# Mutating a minibinder against an antirepressor domain protein

The target is the antirepressor protein ant N-terminal domain-containing protein.

Target sequence: MANQISTQTISFNNQSLITVEQNGNHYVAMKPICENIGLAWEPQVLRIKRDEVLSQGMIVMIIPTNGGNQNMICLPIEYLNGWLFGRAVTASGGVCS

Starting binder sequence: SEKRRKKMAILRKIIDSIIRNFIEYLEKIGKKREVKKVTSLFKRFKKSNNEEAIDILEAFLEVMEQNGEKRAKYFLRFLKHLFKRARKRQ

Here is the predicted structure of the unmutated complex.
């Protein structure tokens, strides 16, 4: 019953963007994104956890960083649209807030 | 290098998702002229080489600015920066 999980991490520009491929699915770590576009991370954590759709799509991953392994909130790439434009509509859509 | 090609592919995947959703947003708010413009740019982007892609991204950013999409604009600008850096490391 044990499953082998295939996980690959790709980092950009000193980890200013971190992507993870896991079992054919693509995720992005949300904290570096917030920091690089000038958003305070803590309010965004609350926003993601309170959103019915984003919270169901989020996953916490252990990511190696310069400061050691860290638990990071990640979203699938397709869920970024809901976060960027206020709300996910479906798998591919966004909603104006 | 192979790592750079993978980085470029991932960046294009993220950008494709953002632009597709932006088109859907413009459709929902009835911005038909902007939908046509962004759809045309998107078709060109998918066929573009990396040099052309940067110019097209600048055009996307202009439309986002005109339509008040600040968070998406800042993220796409950040992605354009990463795209330029990855291109130079080819």
């Amino acid at each position: 019953m044990a499953n082998q999980i295939s996980t690959q991490t790709i980092s950009f520009n000193n980890q200013s963007l971190i992507t993870v491929e896991q079992n054919g699915n693509h995720y992005v770590a949300m904290k570096p994104i917030c920091e690089n576009i000038g958003l305070a991370w803590e309010p965004q954590v609350l926003r993601i956890k309170r959103d019915e759709v984003l919270s169901q799509g989020m996953i916490v991953m252990i990511i190696p960083t310069n400061g050691g392994n860290q638990n990071m909130i990640c979203l699938p790439i397709e869920y970024l649209n809901g976060w960027l434009f206020g709300r996910a509509v479906t798998a591919s859509g966004g909603v104006c807030s | 290098s192979e790592k750079r090609r993978k980085k470029m592919a991932i960046l294009r995947k993220i950008i494709d998702s953002i632009i597709r959703n932006f088109i859907e947003y413009l459709e929902k708010i009835g911005k038909k002229r902007e939908v046509k413009k962004v759809t045309s740019l998107f078709k060109r982007f998918k066929k573009s080489n990396n040099e052309e892609a940067i110019d097209i991204l600048e055009a996307f950013l202009e439309v986002m600015e005109q339509n008040g999409e600040k968070r998406a604009k800042y993220f796409l600008r950040f992605l354009k920066h990463l795209f330029k850096r990855a291109r130079k490391r080819q």

Nothing here has been measured: all structures and effects on binding are computed predictions.

## H81N

H81N, in binder helix 4, weakens the modelled interaction relative to the starting design, which remains the template. Histidine only grazes target N13, whereas asparagine rests against target F12. Meanwhile, binder K7 and L11 lose contact with F12, and K7 loses its hydrogen bond to the target S11 backbone. The cost may therefore lie in disturbed helix 1 contacts.

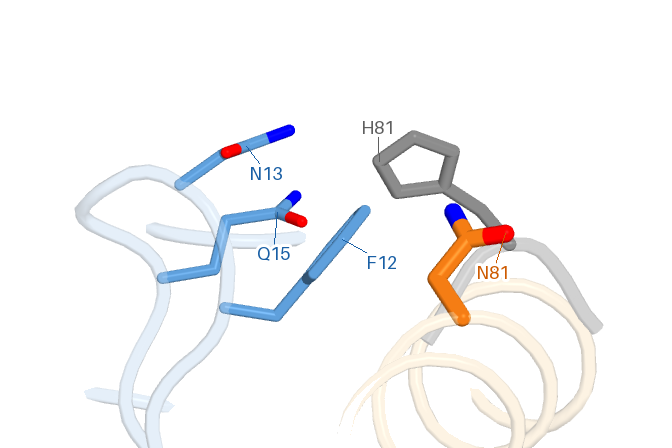
H81N near target F12, N13 and Q15, with the old side chain gray, the new one orange and target residues blue. Here and below, any dashes link polar atoms that lie close in one sampled model; some don't hold up in repeat predictions, and the text doesn't count them.

## N21Y

With N21Y in helix 1, the calculation shows essentially no change, and the template is kept. Tyrosine preserves the contacts with target N81 and F85 and extends to V89. However, binder K7 and L11 again leave target F12, which may offset the added packing.

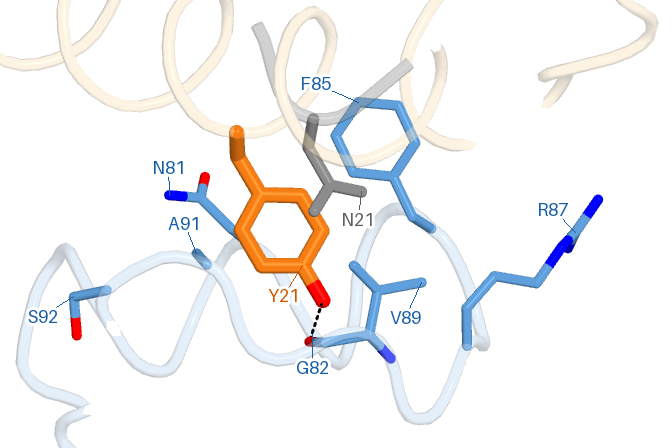
N21Y among target residues including N81, F85 and V89.

## E69P

The calculation favors the loop mutation E69P, and this variant becomes the template. Both side chains lie against target F85, but proline offers the aromatic ring a nonpolar neighbor in place of a charged one, and it may also stiffen the loop. Either effect could explain the gain. Elsewhere, binder Y25 now meets target F85, binder I10 meets target H26, and binder F75 meets target L17.

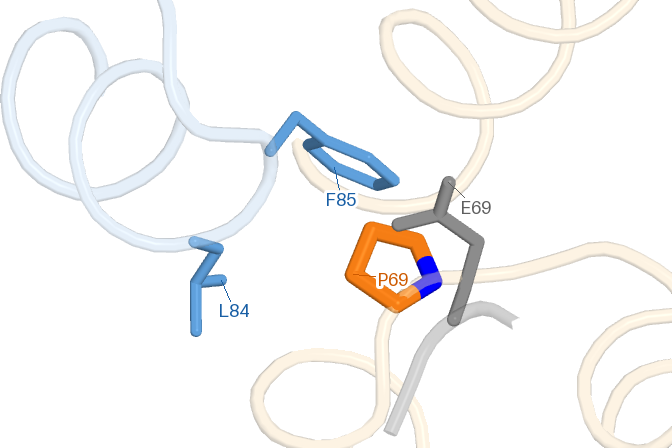
E69P beside target L84 and F85.

## S17T/F75L

The modelled interaction gets much weaker with S17T/F75L. In helix 1, serine's hydrogen bond to target N81 gives way to threonine packing against target I77. In helix 4, F75 spans a hydrophobic patch of target L17, I33, I37, L80 and L84, of which the smaller leucine reaches only I33 and L84. Both losses are plausible causes, and this variant cannot separate them.

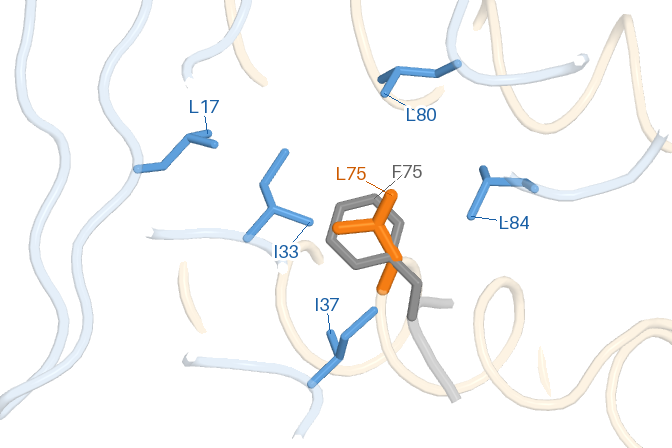
F75L with target L17, I33, I37, L80 and L84.

## K28R/F75L

K28R/F75L is disfavored by the calculation. At binder position 28, in helix 1, lysine and arginine both merely brush target R87. Leucine at 75 keeps most of the hydrophobic patch this time but loses target L17, while binder K7, I10 and L11 all come off target F12. Fuller coverage of the patch may be why the penalty is milder than for S17T/F75L.

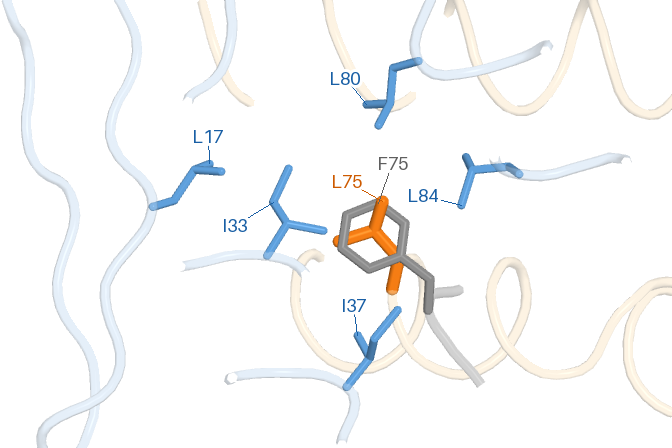
F75L facing target L17, I33, I37, L80 and L84.

## K28M/A72W

Combining K28M with A72W gives a weaker modelled interaction. Methionine finds no lasting partner on the target. In helix 4, tryptophan adds target L84 to alanine's contact with F85, but binder I18 loses both of those residues. The large ring may be displacing an existing contact, although its effect is not isolated.

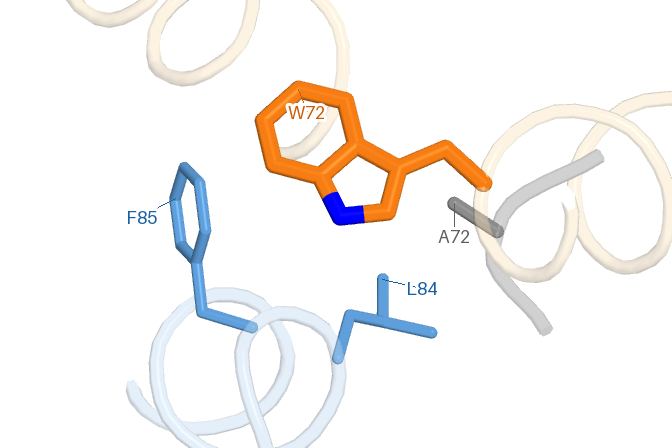
A72W next to target L84 and F85.

## I18A/F75Y

The calculation strongly disfavors I18A/F75Y. Trimming I18 in helix 1 to alanine removes its packing against target L84 and F85. Tyrosine at 75 retains target I33, L80 and L84 but loses L17 and I37. A gap at position 18 and a hydroxyl in nonpolar surroundings could each contribute.

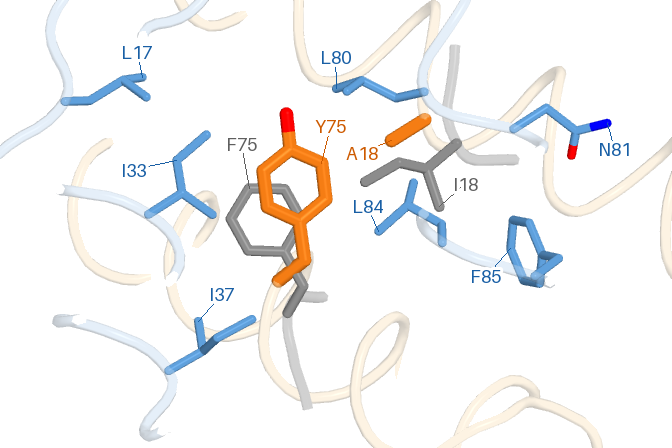
I18A and F75Y with target residues including I33, I37, L80, L84 and F85.

## I10H/F75W

I10H/F75W makes the modelled interaction far weaker. In the template, binder I10 in helix 1 sits against target F12, T19 and H26, while binder F75 covers the hydrophobic patch. The variant cannot be placed reliably on the target, so there are no new contacts to interpret. Added polarity at 10 and added bulk at 75 are only possible explanations.

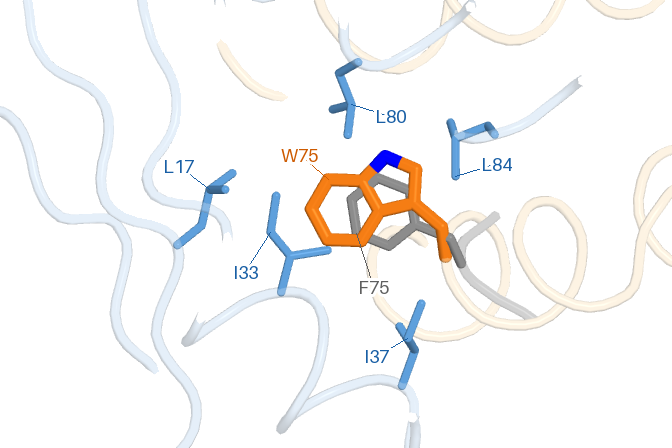
F75W with target L17, I33, I37, L80 and L84.

## F75I

On its own, F75I is heavily disfavored in the model. Isoleucine holds target I33 and L84 but gives up L17, I37 and L80, and helix 1 loses contacts with target F12. This single mutation suggests that hydrophobicity is not enough here: a short, β-branched side chain apparently cannot cover the surface that a flat phenyl ring does.

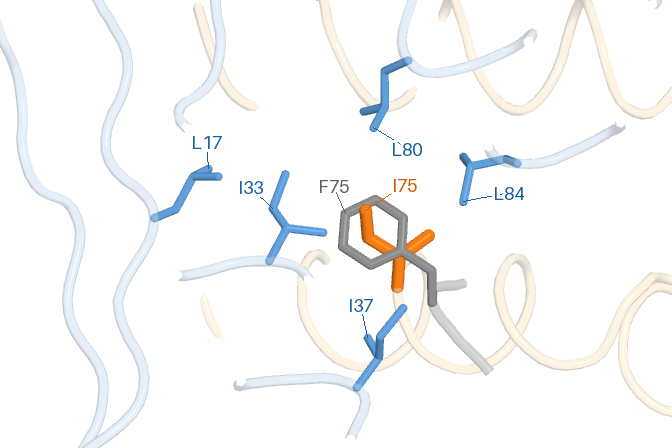
F75I near target L17, I33, I37, L80 and L84.

## S17K

A much weaker modelled interaction follows from S17K. Like threonine earlier, lysine lies against target I77 and does not reproduce serine's hydrogen bond to target N81. Binder I10 also slips from target F12 and H26 toward Q8. The site seems to suit a very small polar residue, with larger ones disturbing how helix 1 sits.

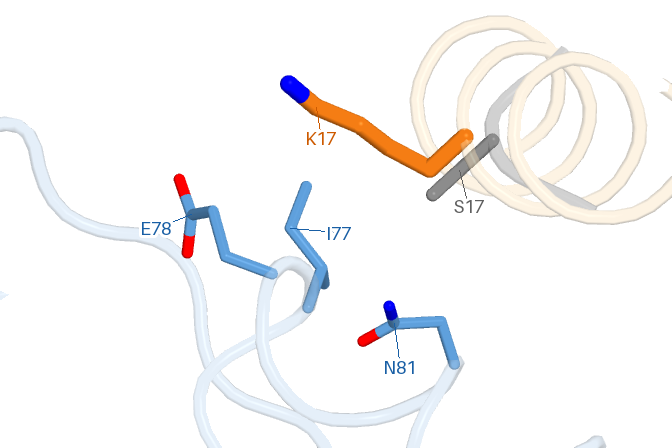
S17K beside target I77, E78 and N81.

## I10H/R71M

For I10H/R71M, the computed interaction is far weaker. Histidine trades isoleucine's packing for a hydrogen bond to target T19. In helix 4, methionine keeps arginine's contacts with target I37, L39 and W83, adds L84, and removes a positive charge near target R47, but it forfeits the hydrogen bond to the W83 backbone. The binder also shifts on the target. Any relief of charge repulsion appears to be outweighed.

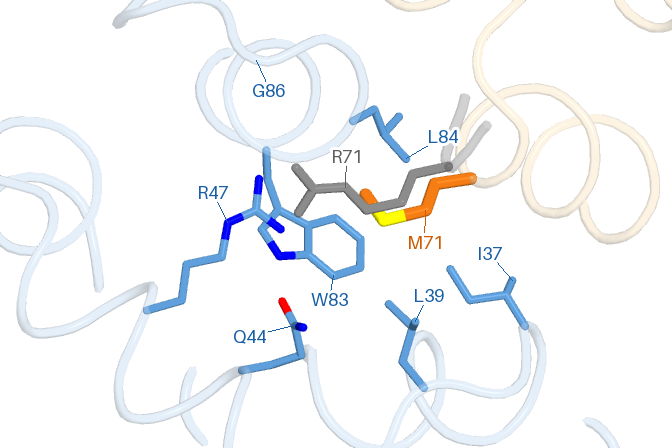
R71M among target residues including I37, L39, R47, W83 and L84.

## F75Y/L82S

F75Y/L82S is strongly disfavored by the calculation. Both positions are in helix 4, where the template's L82 contacts target F12, N13 and L17, adjoining the patch under binder F75. No dependable bound arrangement emerges for the variant. Making both side chains more polar plausibly undermines this hydrophobic face.

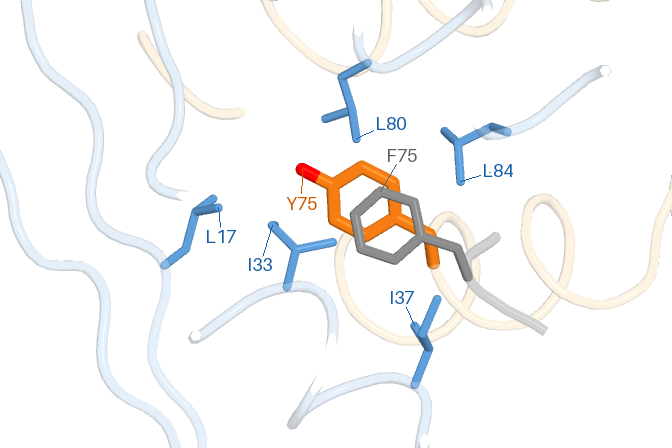
F75Y with target L17, I33, I37, L80 and L84.

## K7F/Y25L

The helix 1 pair K7F/Y25L greatly weakens the modelled interaction. The direct contacts do not explain it, since position 7 still touches target I10 and F12, and position 25 still touches target F85. Binder I10 and L11 do lose target F12, so the damage may be indirect.

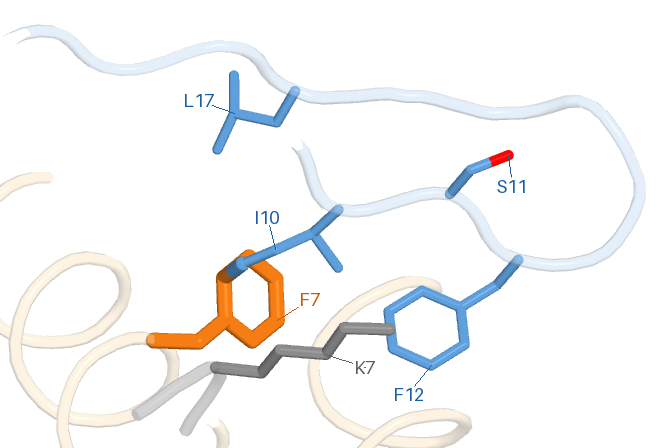
K7F near target I10, S11, F12 and L17.

## N21G/K28R

With N21G/K28R the modelled interaction gets stronger, and both mutations join E69P in the template. Glycine largely withdraws from target N81 and F85, while arginine forms hydrogen bonds to the backbone of target F85 and G86 that lysine did not. Further along helix 1, binder K6 gains a hydrogen bond to target Q8 and a salt bridge to target E21. Binder S17 exchanges its bond to target N81 for one to the target I77 backbone.

Removing the side chain at 21 may let the helix settle differently, which would explain why R28 made no such bonds in K28R/F75L. This variant alone cannot assign the gain to either mutation.

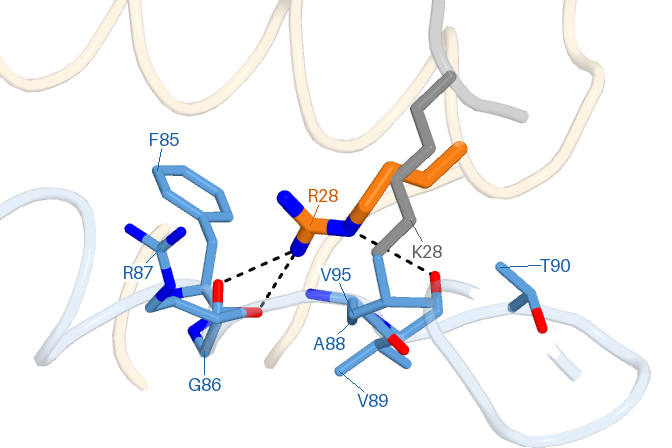
K28R beside target residues including F85, G86 and R87.

## N49F/F75L

Against the new template, N49F/F75L weakens the modelled interaction. Binder loop position 49 makes no stable target contact with either side chain. Leucine at 75 loses target L80, and binder K6 loses its contacts with target Q8 and I10. The contacts point toward position 75, though the two mutations are confounded here.

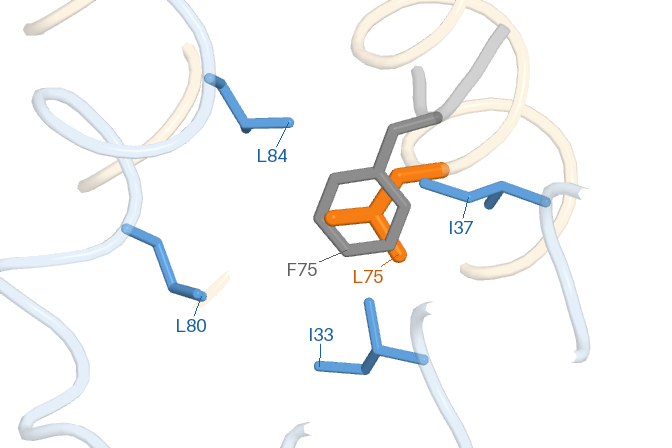
F75L with target I33, I37, L80 and L84.

## I14V/Y25W

The calculation disfavors I14V/Y25W, both in helix 1. Isoleucine bridges target V28 and I77, whereas the shorter valine reaches only I77. Tryptophan, like tyrosine, rests on target F85 and gains no new partner. Lost packing at 14 is a reasonable explanation, but extra bulk at 25 cannot be excluded.

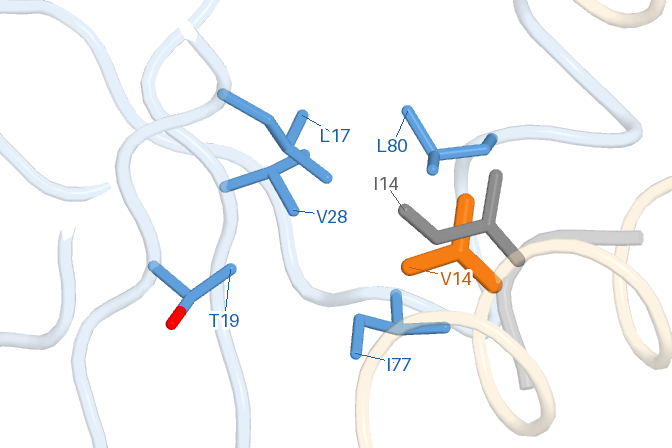
I14V among target L17, T19, V28, I77 and L80.

## R28N

R28N leaves the modelled interaction about the same, so the template keeps arginine. Asparagine loses the hydrogen bonds to the backbone of target F85 and G86 and makes no persistent contact instead. Those bonds apparently contribute little, perhaps because water competes for them. This hints that N21G mattered more in the earlier pair, although it was not tested alone.

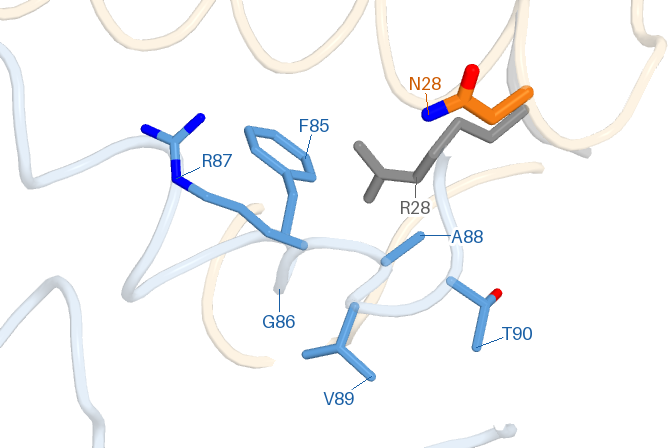
R28N near target residues including F85, G86 and R87.

## N49F

N49F alone is roughly neutral in the calculation and is not carried forward. Neither residue engages the target, and the only contact lost is the bond from binder R28 to the target G86 backbone. F75L is therefore the likely source of the penalty in N49F/F75L.

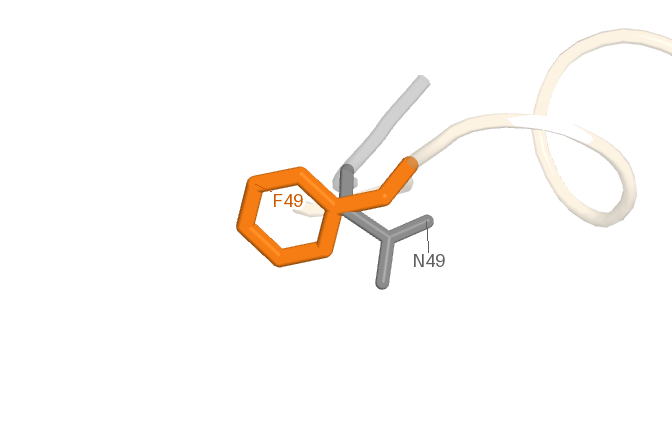
N49F, with no target residue close enough to be drawn.

## E69P/N21G/K28R

The best design overall carries E69P/N21G/K28R. Its modelled interaction is much stronger than that of the starting design, and its interface is predicted with confidence.

Final binder sequence: SEKRRKKMAILRKIIDSIIRGFIEYLERIGKKREVKKVTSLFKRFKKSNNEEAIDILEAFLEVMEQNGPKRAKYFLRFLKHLFKRARKRQ

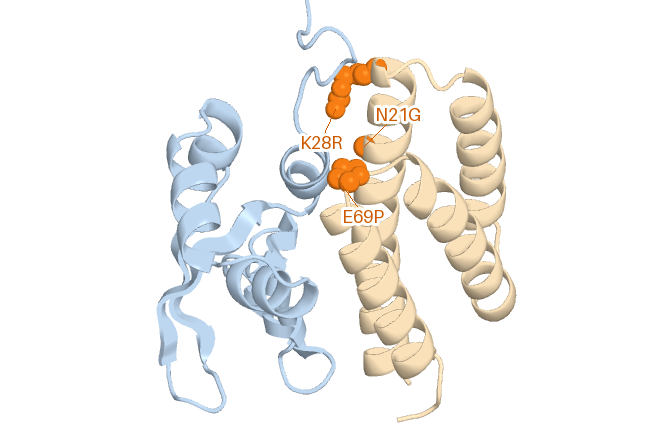
The final complex, with the target pale blue, the binder pale orange and the side chains that differ from the start as orange spheres.

## What the target wants from a binder

The predictions favor a closely fitted, mostly hydrophobic face built from binder helices 1 and 4. Phenylalanine at 75 covers target I33, I37, L80 and L84, and every variant that replaces it is disfavored. Serine is preferred at 17, where it can hydrogen-bond while taking little room. Single mutations support both preferences.

Around target F85, the calculation favors proline over glutamate at binder position 69. Glycine at 21 with arginine at 28 is also favored, though asparagine serves about as well at 28. Evidence from paired mutations, which is less certain, supports keeping the binder's aliphatic I10, I14, I18 and L82, a small A72, and K7, Y25 and R71.

The predictions argue against reshaping position 75, enlarging position 17, and shrinking the hydrophobic anchors or making them polar. Many disfavored variants also lose helix 1 packing on target F12, so a new contact should always be weighed against those it displaces.